Researcher: The target is the addiction module toxin RelE from the Parcubacteria group.

Target sequence: MPTLEKLLFKFNKEDRKILEYLISRIASPNWQSLNIKKLKGYQDIFRLRKGKIRIIFIKIGKNIRIINIERRKENTYNL

Starting nanobody, numbered sequentially: QVQLQESGGGLVQAGGSLRLSCAASGRTQDISIMGWFRKAPGKEREFVAAISLSGGNVYYADSVKGRFAFSRDNAKNTVYLQMNSLKPEDTAVYYCVALEITLHGKSIWINAQYWGQGTQVTVSS

Backbone model:
Amino acid sequence: MPTLEKLLFKFNKEDRKILEYLISRIASPNWQSLNIKKLKGYQDIFRLRKGKIRIIFIKIGKNIRIINIERRKENTYNL
Amino acid sequence: QVQLQESGGGLVQAGGSLRLSCAASGRTQDISIMGWFRKAPGKEREFVAAISLSGGNVYYADSVKGRFAFSRDNAKNTVYLQMNSLKPEDTAVYYCVALEITLHGKSIWINAQYWGQGTQVTVSS
């Protein structure tokens, strides 16, 4: 059984810390102060944004499936 | 099949300290994150702190940062919340939570959330 740290292995150490925090917050009943948006055209699919990190997840009741974790590059508007 | 037992709540004067404990039992092998939330009357449950059980990193809500310290006894599946410099605003029922996180295919699932029954913390002015 891989640890959460192993599941996030492709992210650097700093981003893994941020992701662990965000995962703990997505699971909570209160998303206050989180930038979460329901994706239009889909039932129960959400996007969370925090800085450069984006998490796409499905939430049905208490069940949460993280579909995608992205890190935006700072290439265009960033440079 | 995880059970959480909180303890350590009580009545304390403002400026005082309390130490909360949460013991996890049962099938704990897939528990990756443990945390504390609190519920004050008329409010939804508020995030307080979380700890990664594999990496040991700790995360705090801004309202408690610098006053609360979250730690873990790895050998006993027990986590602790040391609460210092308590304020009347910290009055709440404090709940321990454990997140069961698994990998199914390439997807990360928060498969289950286990909650304790809560312990009352009351801070008098």
């Amino acid at each position: 059984m891989p640890t959460l740290e192993k599941l996030l292995f492709k992210f650097n150490k700093e981003d893994r810390k941020i992701l662990e925090y965000l995962i703990s917050r997505i699971a909570s009943p209160n998303w206050q102060s989180l930038n979460i948006k329901k994706l239009k055209g889909y039932q129960d699919i959400f996007r969370l944004r925090k800085g450069k990190i984006r998490i796409i997840f499905i939430k049905i009741g208490k069940n949460i499936r993280i579909i995608n974790i992205e890190r935006r590059k700072e290439n265009t508007y960033n440079l | 099949q995880v059970q959480l037992q909180e303890s350590g709540g009580g009545l304390v004067q403002a400026g005082g300290s309390l130490r909360l404990s949460c013991a996890a039992s049962g099938r704990t092998q897939d528990i990756s994150i443990m945390g504390w939330f609190r519920k004050a009357p008329g409010k939804e449950r508020e995030f307080v702190a979380a700890i990664s059980l594999s990496g040991g990193n700790v995360y705090y809500a801004d309202s408690v940062k610098g006053r609360f310290a979250f730690s873990r006894d790895n050998a006993k599946n027990t986590v602790y919340l040391q609460m210092n410099s308590l304020k009347p605003e910290d009055t709440a029922v404090y709940y321990c939570v454990a997140l069961e996180i698994t990998l199914h295919g390439k997807s990360i699932w928060i498969n289950a959330q286990y909650w304790g029954q809560g312990t009352q913390v009351t801070v008098s002015s």

Modeller: Every structure and change in binding described here is predicted, not measured.

Researcher: What happens when the binder takes D30W, S54H and N57D?

Modeller: Predicted binding is reduced. The original residues rest against target M1, T3 and K17, respectively. The mutant has no reliable pose, so the cause is unclear.

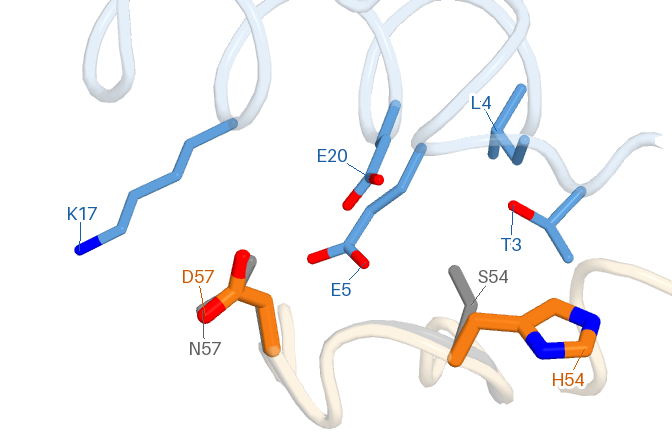
S54H and N57D near target T3 and K17, with old side chains gray, new ones orange and target residues blue. Each close-up shows one of several predicted models, with close polar atoms joined by dashes; a bond that most other predictions lack is treated as absent in the text.

Researcher: How about L99I, S107Y and I108R in CDR3?

Modeller: Computed binding goes down. In the baseline, L99 touches target S24 and A27, S107 hydrogen-bonds to R65, and I108 lies against L7 and I66. The new pose is uncertain, but arginine may suit that greasy patch poorly.

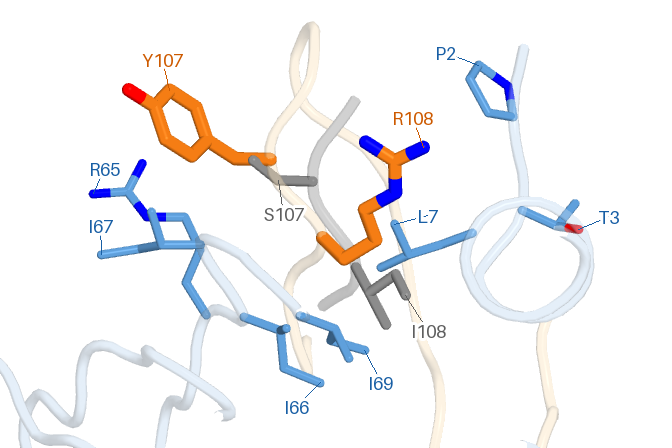
I108R and S107Y near target L7, R65 and I66.

Researcher: And G55S alone, in CDR2?

Modeller: Predicted affinity increases, making this the baseline. Glycine only grazes target E5, whereas serine hydrogen-bonds to helix residue E20. Pairing a small hydroxyl with that carboxylate probably explains the gain.

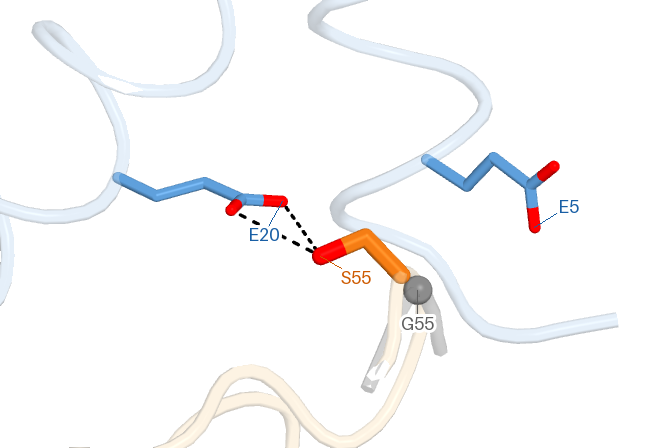
G55S with target E5 and E20.

Researcher: What do L53P, Y59F and I101L do?

Modeller: The modelled interface deteriorates. F59 still packs against target K17, E20 and Y21 but, lacking a hydroxyl, loses the hydrogen bonds to E20 and the K17 backbone. Position 53 has no stable contact either way. L101 reaches target I23 while binder I110 loses it, so several changes could contribute.

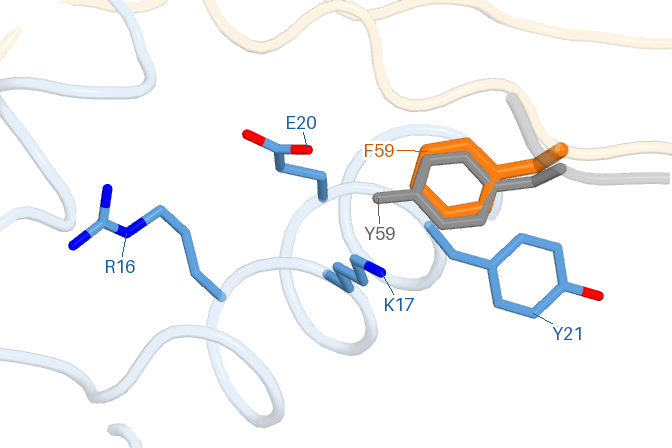
Y59F beside target K17, E20 and Y21.

Researcher: Suppose we combine L99F and I110A.

Modeller: The pair is predicted to be harmful, and leaves no dependable pose. Baseline L99 meets target A27, while I110 nestles among I23, I26, A27 and I64. Alanine might underfill that hydrophobic site.

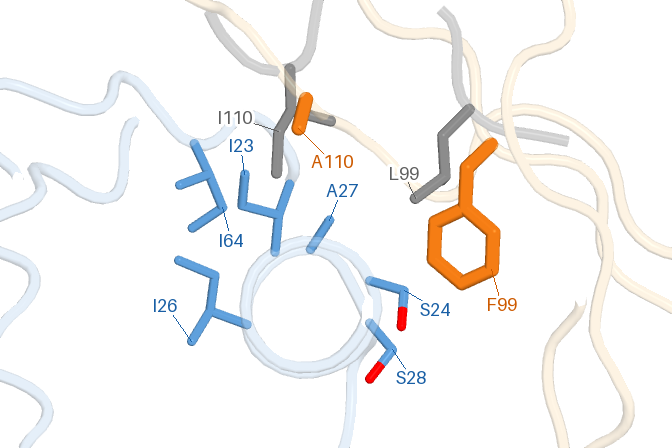
I110A and L99F near target I23, A27 and I64.

Researcher: What about S54Y with I110F?

Modeller: Predicted affinity decreases. Rings replace a serine beside target E5 and the isoleucine in that same hydrophobic site. Crowding is plausible, though the mutant cannot be placed confidently.

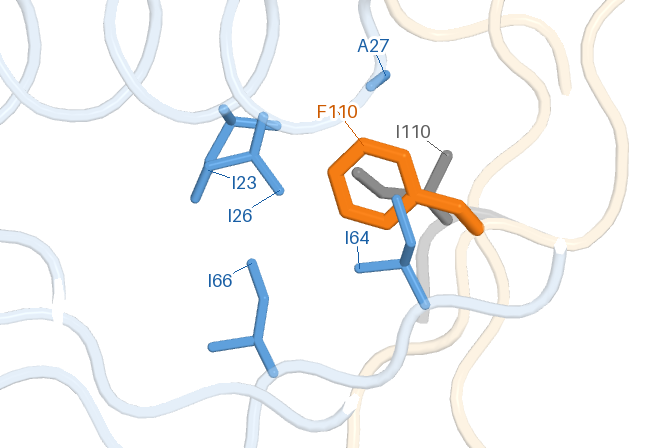
I110F among target I23, I26, A27 and I64.

Researcher: How do S54R, Y59D and I108F fare?

Modeller: Computed binding goes down sharply, with no trustworthy pose. Aspartate removes the ring lying on target Y21 and could repel E20. The other substitutions enlarge residues facing target E5 and the L7/I66 patch, and their effects cannot be separated.

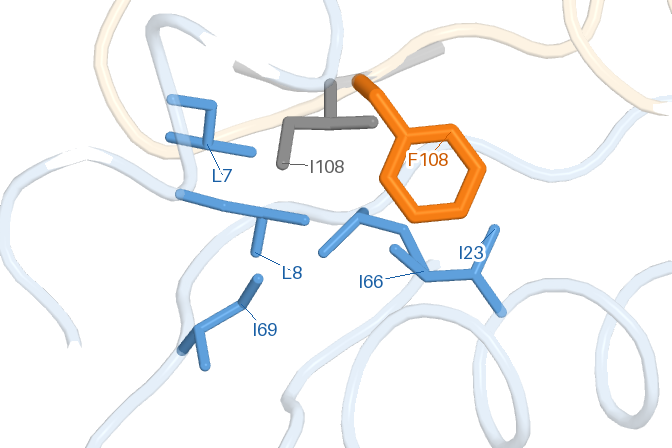
I108F near target L7 and I66.

Researcher: And A50S, S55Y and N57F together?

Modeller: Predicted binding is reduced. A50 only brushes target S24, but S55 and N57 both hydrogen-bond to E20 in the baseline. Bulky aromatics may disrupt that arrangement, although their placement is unresolved.

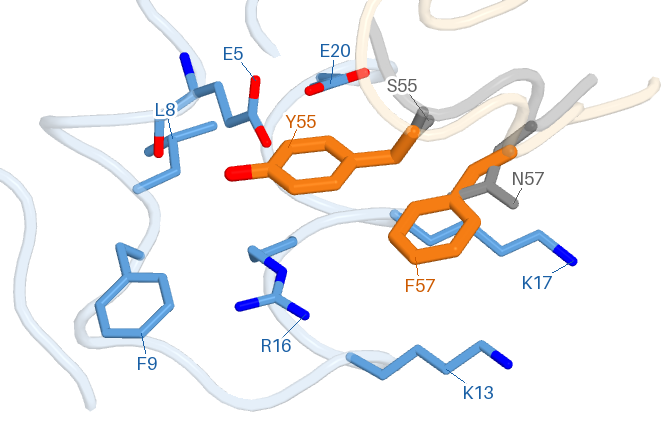
S55Y and N57F near target K17 and E20.

Researcher: What if A50S comes with Q113W?

Modeller: The modelled interface improves, and both substitutions enter the baseline. S50 gains a hydrogen bond to target S24. W113 keeps the bond to the A27 backbone and spreads onto S24 as well. Either could be responsible.

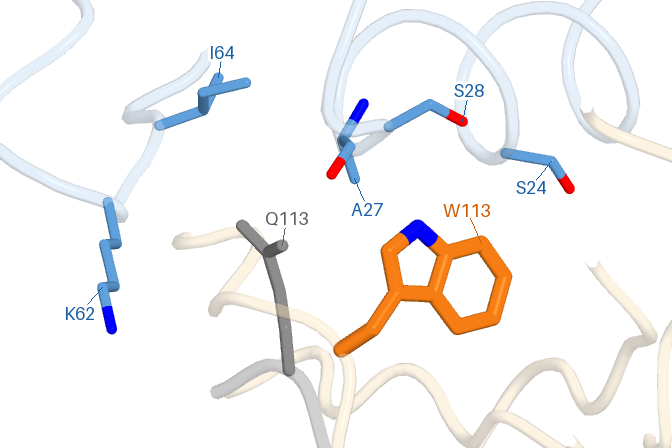
Q113W beside target S24 and A27.

Researcher: How about S52G, S54G and the reversion W113Q?

Modeller: Predicted affinity increases greatly, so all three carry forward. The glycines largely give up contact with target E20 and E5. Q113 stays on A27 and bonds to the K62 backbone. Elsewhere, binder I33, L99 and L103 gain contacts with target E20, S24 and P2. A trimmer CDR2 may let the binder settle better, but the contacts alone don't explain so large a gain.

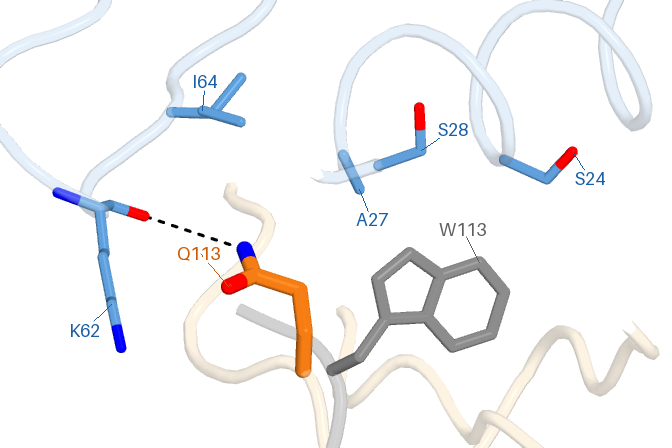
W113Q near target S24, A27 and K62.

Researcher: What does S107D do by itself?

Modeller: Predicted binding is essentially unchanged, and the baseline stays. Serine now only skims the target strand from R65 to I67, while aspartate packs there and forms a salt bridge with R65. The cost of shedding water may offset that attraction.

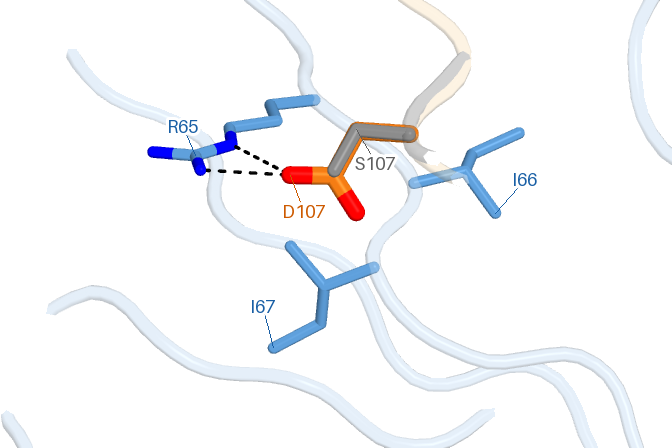
S107D beside target R65, I66 and I67.

Researcher: And Y59T, I101T and S107R?

Modeller: This mutant is predicted to be harmful. T59 still touches target Y21, T101 remains marginal at L4, and R107 makes only glancing contacts. Little changes in the contacts, though losing an aromatic surface or putting positive charge near target R65 might matter.

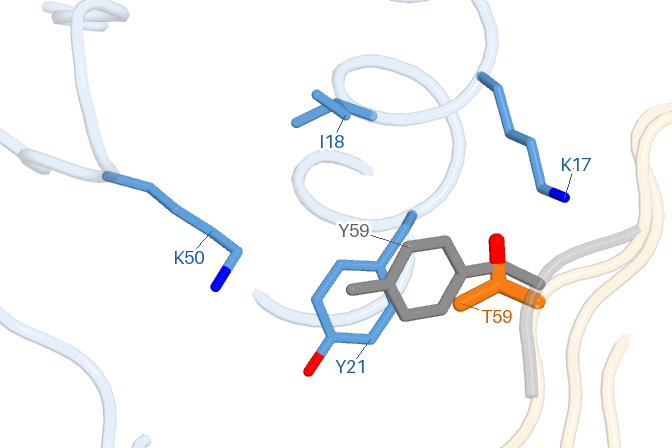
Y59T near target K17 and Y21.

Researcher: What comes of I33P, L99I and L103F?

Modeller: The modelled interface deteriorates badly. Baseline I33, in CDR1, contacts target L4, E20 and I23. L99 lies along the same helix as I23, and L103 covers P2, T3 and L7. Proline could distort CDR1, but without a credible pose that is conjecture.

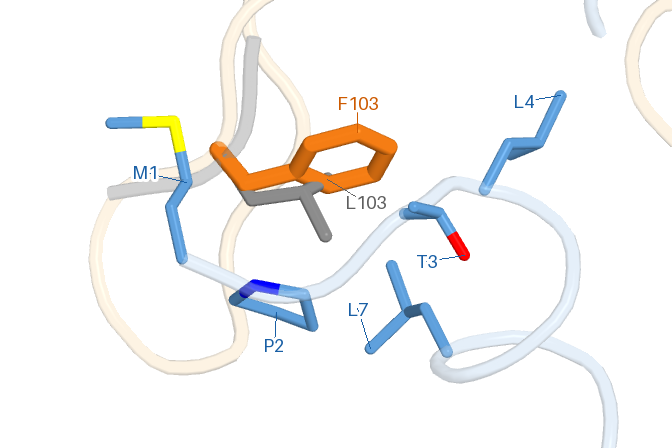
L103F near target P2, T3 and L7.

Researcher: How about I33K, N57Y and W109Y?

Modeller: Computed binding goes down steeply. Yet K33 forms a salt bridge with target E20, Y57 hydrogen-bonds to R16, and Y109 to R65. Binder S32 loses target L4. Burying lysine beside hydrophobic L4 and I23 may cost more than the new bonds return.

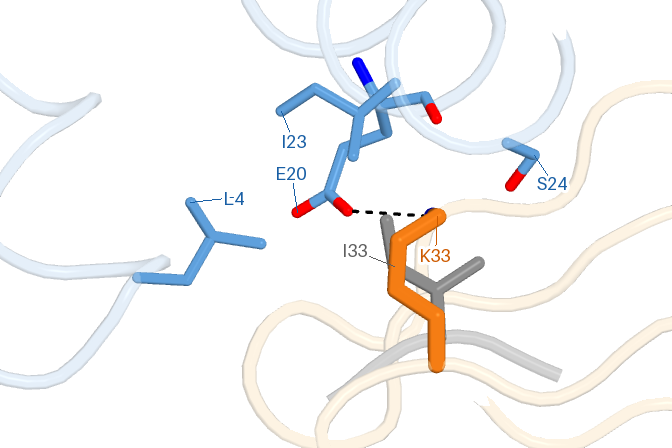
I33K among target L4, E20, I23 and S24.

Researcher: And I33L, G54R and N57H?

Modeller: Together they are predicted to be harmless, with no real gain, so none is kept. Leucine preserves isoleucine's contacts, consistent with a hydrophobic preference at 33. R54 reaches target T3 and E5, and H57 adds R16 to K17. Position 54 can apparently accommodate a long side chain here.

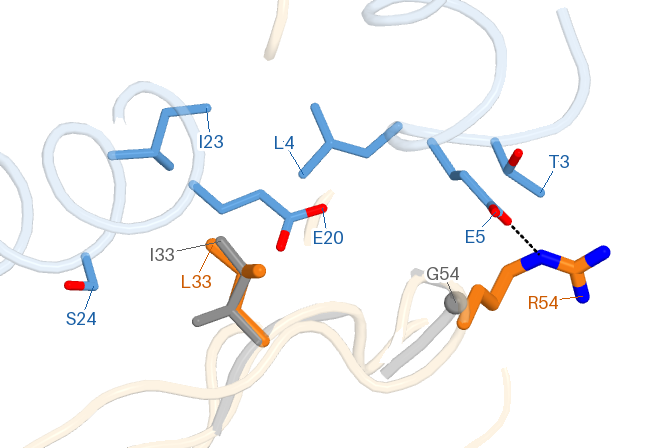
I33L and G54R near target L4, E5 and I23.

Researcher: What about L103A, S107D and W109V?

Modeller: Predicted binding is improved, giving a new baseline. A103 keeps target L7 but releases P2 and T3, V109 stays against R65, and D107 forms its salt bridge. Binder H104 also reaches R65, and S55 gains a backbone hydrogen bond to target E5. Since S107D alone is neutral, the smaller side chains probably contribute, perhaps by letting CDR3 fit more snugly.

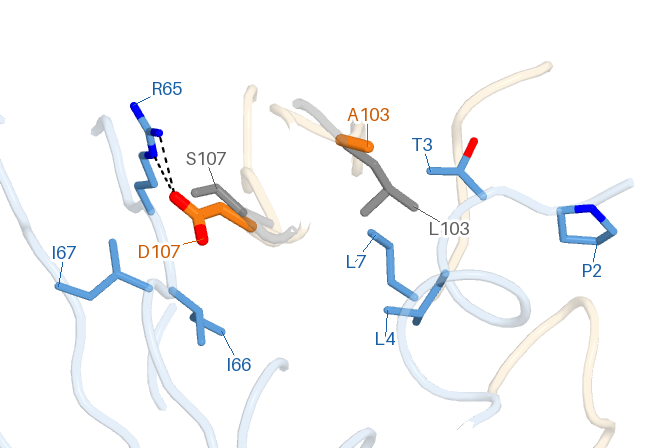
S107D and L103A near target L7 and R65.

Researcher: And N57R with L99M?

Modeller: Predicted affinity decreases markedly. R57 still touches target K17, setting like charges together. M99 keeps S24 and A27, but both it and binder I33 lose target I23. That lost packing may matter, and hydrogen bonds regained by binder Y59 do not rescue the mutant.

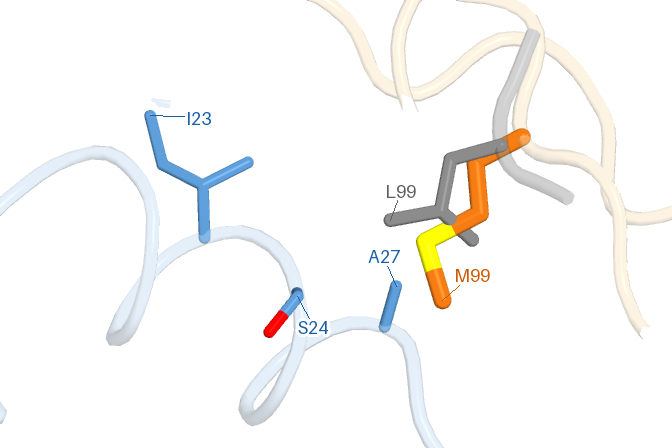
L99M beside target I23, S24 and A27.

Researcher: Which design is best overall?

Modeller: The one carrying A50S, S52G, S54G, G55S, L103A, S107D and W109V. Its predicted binding is greatly improved over the start, and its interface is confidently modelled.

Final sequence: QVQLQESGGGLVQAGGSLRLSCAASGRTQDISIMGWFRKAPGKEREFVASIGLGSGNVYYADSVKGRFAFSRDNAKNTVYLQMNSLKPEDTAVYYCVALEITAHGKDIVINAQYWGQGTQVTVSS

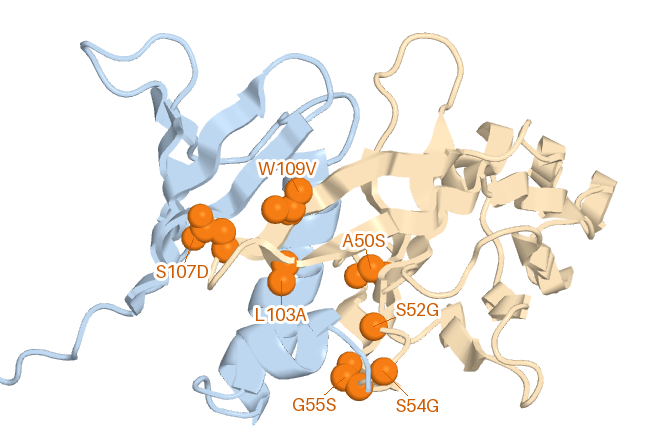
The final complex, with the target pale blue, the binder pale orange and changed side chains as orange spheres.

Researcher: What does this target want from a binder?

Modeller: The predictions favor aliphatic side chains over target L4, L7, I23, A27, I64 and I66: isoleucine or leucine at binder 33, leucine at 99, and isoleucine at 101, 108 and 110. Binder I108 and I110 also pair their backbones with the target strand at I66 and I64.

Around that core, they favor serine at 55 for target E20, tyrosine at 59 against Y21, and compact residues at 52, 54, 103 and 109. Aspartate at 107 complements target R65, though it brings no gain alone.

They discourage charge or proline in the hydrophobic core, resizing 99 or 110, and arginine at 57 beside target K17. Those cautions are inferred from combined substitutions, and only G55S is predicted to be helpful in isolation.